Engineer: How does a helical binder grip a site made largely of loops, where acidic side chains surround a few aromatic rings? Both charge and shape need matching. The target is a PARP-type domain-containing protein from Bacillus: MTEIYNRKSLKTRKEQTCLGCLEIIPSGSDAVNNTGKSEYEFYDYYLHMECHEFLKQHSEYLEEGVWDGCVNDIKLEMEKEKNLYIL

The starting design is an 81-residue minibinder: HSKLAKRVRRLSRHIRARAYKISASSKRRVRRLAKKFIKRASKETARRILSLLDQLEASKSNMRNFMIMMEIIMIMMRLAQ

Predicted starting complex, target first:
Amino acid sequence: MTEIYNRKSLKTRKEQTCLGCLEIIPSGSDAVNNTGKSEYEFYDYYLHMECHEFLKQHSEYLEEGVWDGCVNDIKLEMEKEKNLYIL
Amino acid sequence: HSKLAKRVRRLSRHIRARAYKISASSKRRVRRLAKKFIKRASKETARRILSLLDQLEASKSNMRNFMIMMEIIMIMMRLAQ
């Protein structure tokens, strides 16, 4: 099944919740909207510009897809990995 | 192997942290990772994973979702060794 994906930069018309950090994106703010269809679900979410850039830089954490609060979770995982001595 | 094991451990931590409210995104992440392990598994183990994924799709109970996902994770941890 082919996944359909659309990503666009926009100014919000109303306040939105960033999927990445779960904080409010104020009305009239620059944001990234992601919409798509996978085999099992449709998705439609917003990201702060900085959260979008963060996720691009750390895409190795996203091979199974995004999730609510993923920016916060990835930051915590990165801190745990810095404290591991098995690297 | 070590990259897959790390991905399974991260997913395990995520699922345990959200045990009381399993989301559709959590189910999706388990499905996607499990499909990578199906290619590495024996036919018997692959059939078990596929059966568990079918049960997960049909499940409407949060407790059942959690139990099924943790069983899948246990199998994946073994395969990633």

Analyst: Its first two helices face the target's acids with arginines, while helices 2 and 3 meet the target's Tyr40. Every structure and outcome here is a computed prediction, not a measurement. Each mutant is compared with the incumbent, the best design so far.

Engineer: In which direction do R31H and E57V push binding?

Analyst: Sharply upward in the prediction, so this mutant becomes the incumbent. The binder's Arg31, on helix 2, rests against target Tyr40; histidine keeps that contact, adds a hydrogen bond to it and reaches target Glu39. On helix 3, Val57 meets the same ring as the glutamate it replaces. Binder Ala24 and Lys27 also settle against it, though Lys35 loses its salt bridge to target Glu39. Less charged surroundings may suit the tyrosine, but neither mutation can be credited alone.

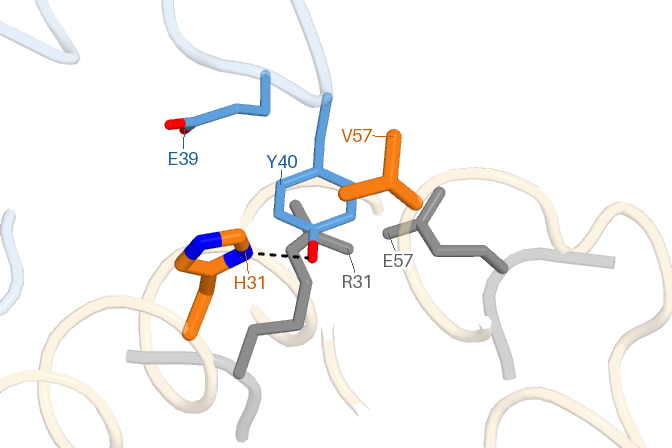
R31H and E57V beside target Glu39 and Tyr40, with old side chains gray, new ones orange and target residues blue. Throughout, dashed lines are the polar contacts of just the one model drawn; some don't hold up in repeat predictions, and the text doesn't count them.

Engineer: Rank R32I with L33P against the incumbent. Which binds more strongly?

Analyst: The incumbent, by a wide predicted margin. Its Arg32 pairs with target Glu3 and hydrogen-bonds to the backbone of target Glu64, a residue its Leu33 also touches. The mutant cannot be placed reliably. Isoleucine lacks arginine's polar groups, and proline probably disturbs helix 2.

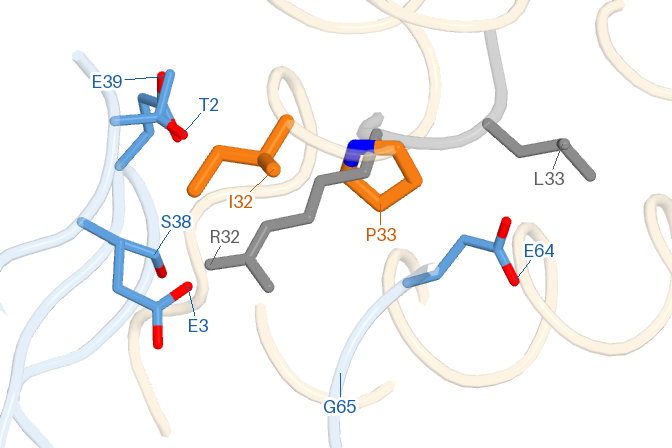
R32I and L33P, overlaid on the earlier pose, near target Glu3 and Glu64.

Engineer: Do R7H, S25K and L56K give the target a stronger partner?

Analyst: No, a much weaker one is predicted. In the incumbent, Arg7 forms salt bridges with target Glu63 and Glu64, Ser25 lies against target Trp67, and Leu56 against target Tyr40. With no dependable pose for the mutant, I can only infer that lost charge pairing or poorly fitting lysines are responsible.

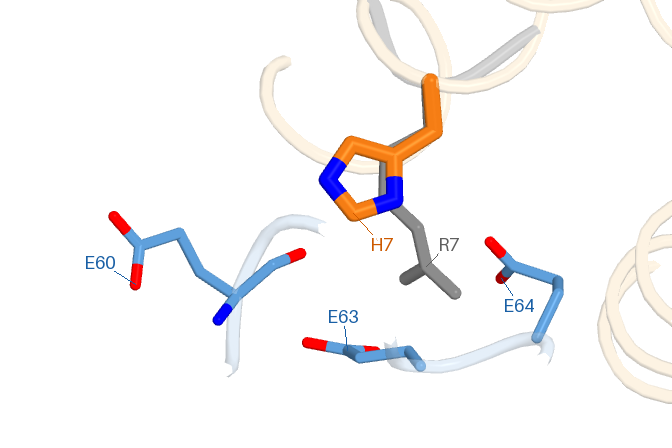
R7H, overlaid on the earlier pose, near target Glu60, Glu63 and Glu64.

Engineer: Should the mutant with R13N, A24Y and H31M bind worse?

Analyst: Yes, it is expected to bind far worse, and its position is uncertain. The binder gives up Arg13, which pairs with target Glu77, and His31, which hydrogen-bonds to target Tyr40. A tyrosine may also be too large where binder Ala24 sits against target Tyr40 and Glu41.

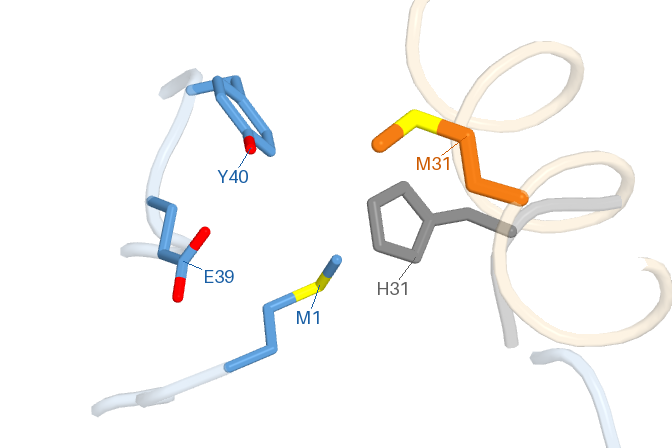
H31M with target Met1, Glu39 and Tyr40.

Engineer: Could R7A, R29H and V57L give a tighter hold?

Analyst: No, the modelled hold is much looser. Alanine cannot make the salt bridges of binder Arg7, histidine may not span target Glu64 and Trp67 as Arg29 does, and leucine adds bulk beside target Tyr40. No trustworthy structure emerges to separate these possibilities.

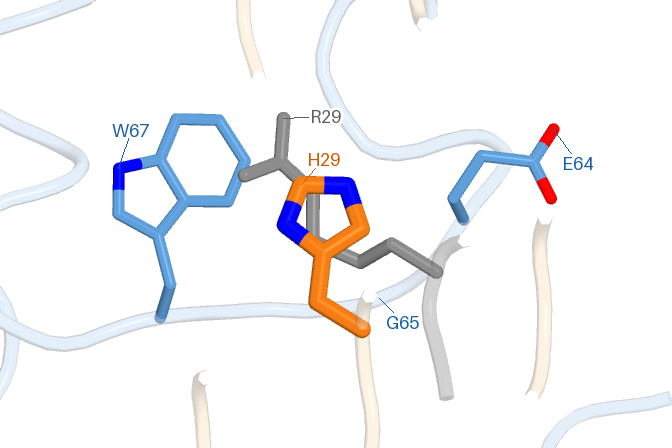
R29H with target Glu64, Gly65 and Trp67.

Engineer: Are H31Y, K35D and K36T favourable together?

Analyst: No, the prediction is strongly unfavourable, with no settled binding mode. Binder Lys35 has no stable partner and Lys36 only grazes target Glu63 and Glu64, but replacing them makes helix 2 less positive opposite an acidic surface. That could hurt, as could a larger ring in place of binder His31.

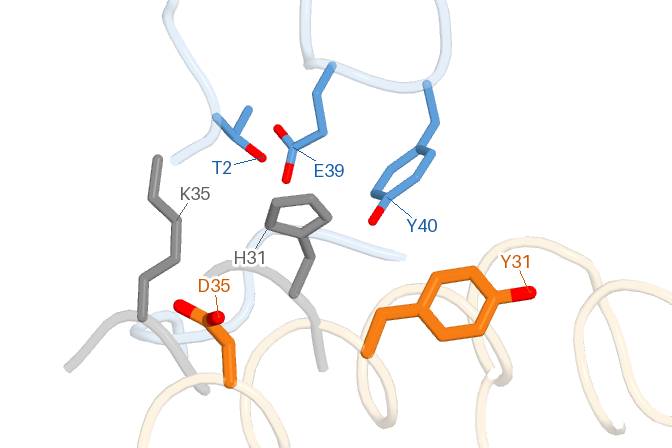
H31Y and K35D with target Thr2, Glu39 and Tyr40.

Engineer: Which way do R28L, R29E and H31E move binding?

Analyst: Steeply downward, as computed. The incumbent's Arg28 pairs with target Glu41 and hydrogen-bonds to the target backbone at Glu64 and Val66; leucine's side chain can do neither. The new glutamates would face target Glu64 and Glu39, so repulsion is plausible, although the mutant's placement is unresolved.

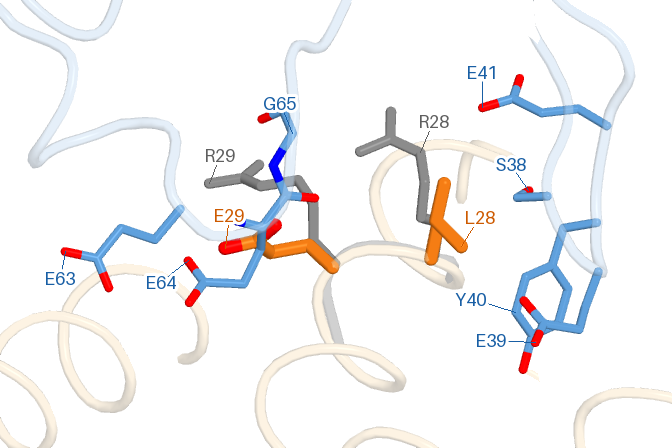
R28L and R29E, overlaid on the earlier pose, near target Glu41, Glu64 and Gly65.

Engineer: How does R28Q alone rank against the incumbent?

Analyst: The mutant is predicted to be stronger, and it takes over. The binder trades arginine's salt bridge and backbone hydrogen bonds for a glutamine that hydrogen-bonds to target Ser38 and nestles against target Thr2 and Tyr40. In this background, a shorter, neutral polar side chain seems to fit well enough to repay the lost charge pair.

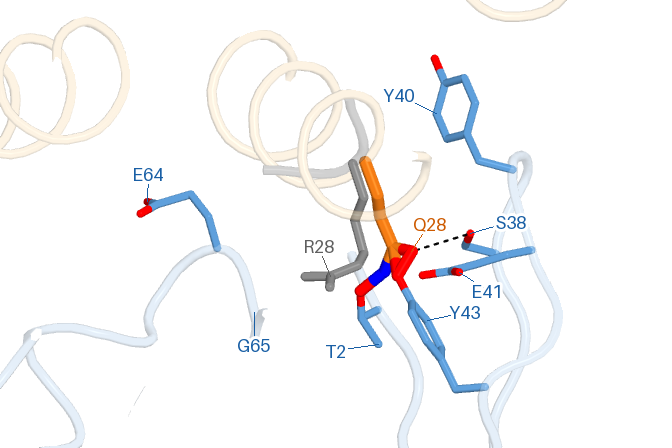
R28Q with target Thr2, Ser38, Tyr40 and Glu41.

Engineer: Would R32F, L33P and L53M make a stronger partner?

Analyst: No, a far weaker one in the model, with no reliable docking. Phenylalanine cannot reproduce the hydrogen bond from binder Arg32 to the backbone of target Glu64, and proline again threatens helix 2. Binder Leu53 only brushes target Tyr40, and methionine's effect there is unknown.

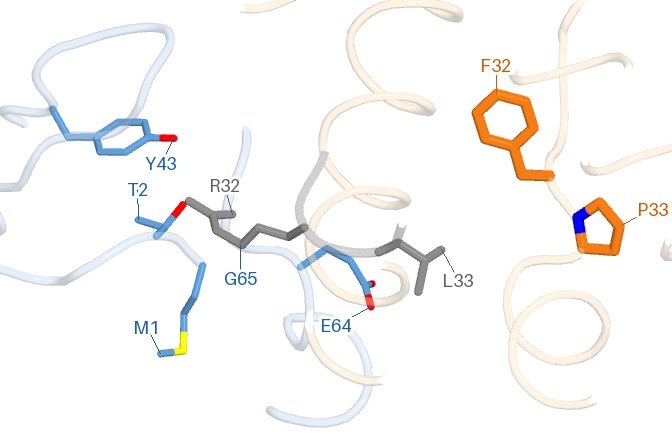
R32F and L33P, overlaid on the earlier pose, near target Thr2, Tyr43 and Glu64.

Engineer: Should R7K, R32L and L56F leave binding worse?

Analyst: Yes, far worse by prediction, and the pose is indeterminate. Lysine keeps the charge at binder position 7, and phenylalanine keeps position 56 hydrophobic, though both change shape. Leucine removes Arg32's hydrogen bond to the target backbone. That loss is a reasonable suspect, this time without a proline, but it is not isolated.

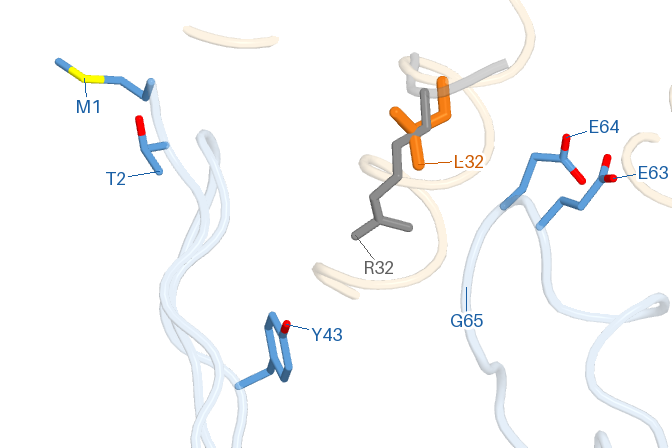
R32L with target Thr2, Tyr43 and Glu64.

Engineer: Might R32H with L33Q tighten the hold?

Analyst: No, a much looser hold is expected. Binder Arg32 and Leu33 both lean on target Glu64, and the mutant finds no convincing arrangement. Histidine may be too short to reach the target backbone, while glutamine makes a hydrophobic contact polar.

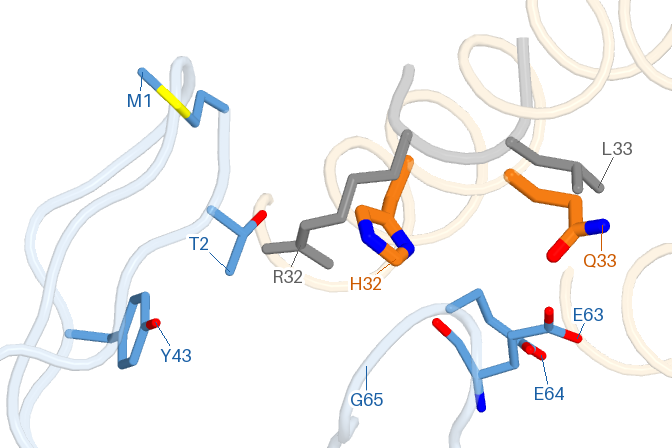
R32H and L33Q with target Thr2, Glu63 and Glu64.

Engineer: Is combining Q28R, H31V and V57F favourable?

Analyst: No, it is computed to be highly unfavourable, so the R28Q mutant stays. All three binder positions touch target Tyr40 in the incumbent, where Gln28 hydrogen-bonds to target Ser38 and His31 to the tyrosine. Replacing both while enlarging residue 57 may upset that cluster, but there is no credible pose to inspect.

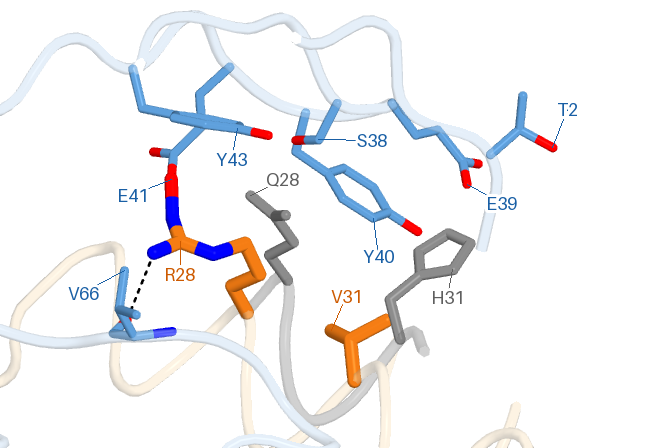
Q28R and H31V with target Ser38, Glu39, Tyr40 and Glu41.

Engineer: Where does V57F by itself push binding?

Analyst: Far downward, according to the prediction. Phenylalanine keeps valine's contact with target Tyr40 and extends to target Glu41, but binder Ala24 loses both residues and Lys27 loses the tyrosine. Binder Arg18, Ser23 and Ser25 gain hydrogen bonds to target Asp68. The larger ring appears to shift the binder at a cost those bonds do not cover in this background.

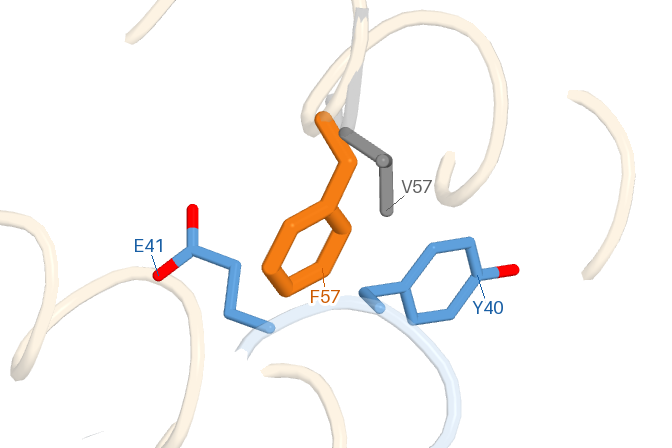
V57F near target Tyr40 and Glu41, with the old binder overlaid on the new pose.

Engineer: Rank A24S, Q28R and V57F together against the incumbent.

Analyst: The mutant has the stronger predicted binding, and all three mutations carry forward. Binder Ser24 lacks alanine's contacts with target Tyr40 and Glu41. Arg28 exchanges glutamine's bond to target Ser38 for a salt bridge to Glu41 and contact with Tyr43, while binder Phe57 lies against target Tyr40. Binder Ser23 and Ser25 bond to target Asp68, and Arg10 pairs with target Glu63, although Arg13 lets go of target Glu77.

Individually, arginine at 28 ranks below glutamine and phenylalanine at 57 far below valine, so these positions seem to depend on one another.

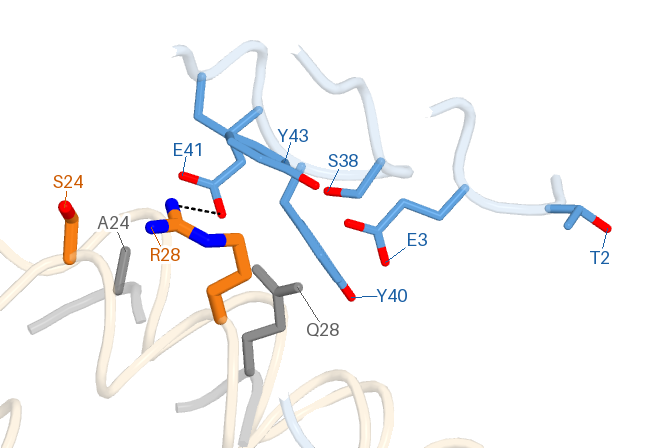
Q28R and A24S with target Ser38, Tyr40, Glu41 and Tyr43.

Engineer: Do S26D, L50R and L53V offer the target a stronger partner?

Analyst: Yes, stronger as modelled, making this the incumbent. Binder Val53 retains leucine's contact with target Tyr40, and residue 50 still only skims it. Binder Asp26, replacing a serine with no steady partner, comes close to the like charge of target Asp68. Binder Ser25 gains a hydrogen bond to that residue's backbone, while Arg18 loses its salt bridge to target Asp73. These mixed changes do not clearly explain the gain.

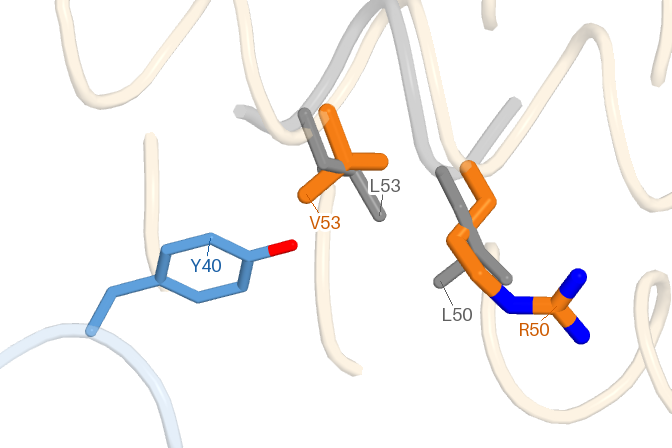
L53V and L50R with target Tyr40.

Engineer: Should F57S bind worse than the incumbent?

Analyst: Yes, the predicted loss is large. Serine still touches target Tyr40, but binder Asp54 loses its hydrogen bond to that tyrosine, and Arg32 its bond to target Tyr43. New contacts, including a bond from binder Ser24 to target Glu41, do not compensate. Phenylalanine's broad face probably steadies this particular arrangement.

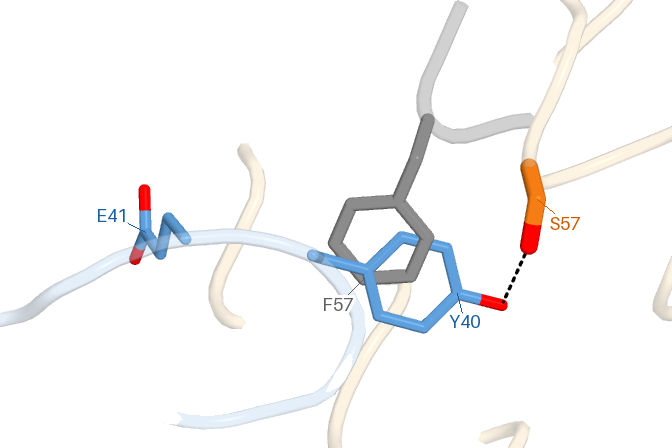
F57S with target Tyr40 and Glu41.

Engineer: Could S23K, R50W and F57I produce a tighter hold?

Analyst: No, the computed hold is looser, and the incumbent stands. In the binder's loop, Lys23 replaces serine's hydrogen bond to target Asp68 with a salt bridge, but Arg18 and Ser25 lose their bonds to that residue's backbone, and Arg10 its pairing with target Glu63. Binder Ile57 touches target Glu39 as well as Tyr40, while Trp50 makes no lasting contact. The lost bonds may outweigh the new charge pair.

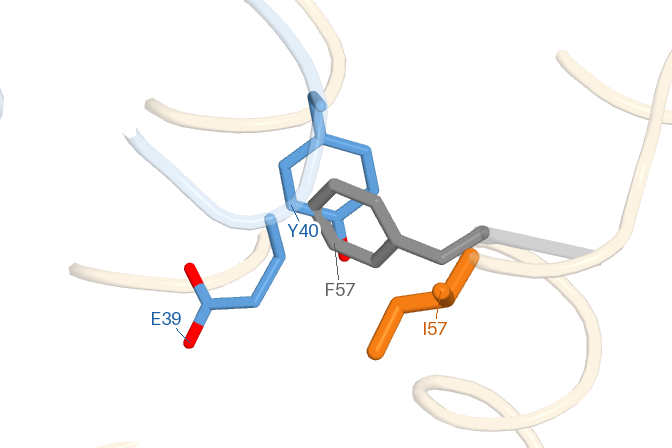
F57I near target Glu39 and Tyr40, with the old binder overlaid on the new pose.

Engineer: Which design ranks highest overall?

Analyst: The one carrying A24S, S26D, R31H, L50R, L53V and E57F. It is predicted to bind far better than the start, with a confidently modelled interface. Its sequence is: HSKLAKRVRRLSRHIRARAYKISSSDKRRVHRLAKKFIKRASKETARRIRSLVDQLFASKSNMRNFMIMMEIIMIMMRLAQ

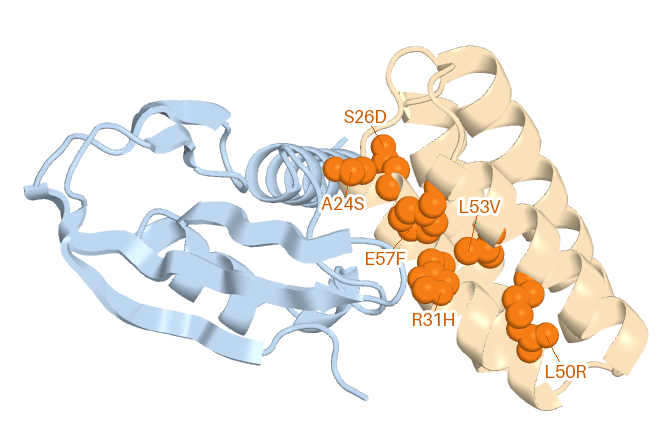
The whole final complex, with the target pale blue, the binder pale orange and side chains that differ from the start as orange spheres.

Engineer: What does this target want from a binder?

Analyst: The predictions favour long, positive side chains facing its acids: binder Arg7 at target Glu63 and Glu64, Arg10 at Glu63, Arg18 at Asp68, and Arg32 at Glu3 and the Glu64 backbone, with binder Leu33 alongside. Binder His14, Ser25 and Arg29 cover target Trp67, and small hydroxyl side chains at 23 and 25 bond to target Asp68.

Around target Tyr40, they favour binder His31, Val53, a hydrogen-bonding Asp54 and a hydrophobic residue 57 matched to its neighbours: valine with Ala24 and Gln28, or, better, phenylalanine with Ser24 and Arg28.

They disfavour serine at binder position 57, or enlarging valine to phenylalanine there on its own. Proline in helix 2, acids at 29 and 31, and replacements for Arg7, His31 or Arg32 also look best avoided, though that evidence comes only from mutants with several changes.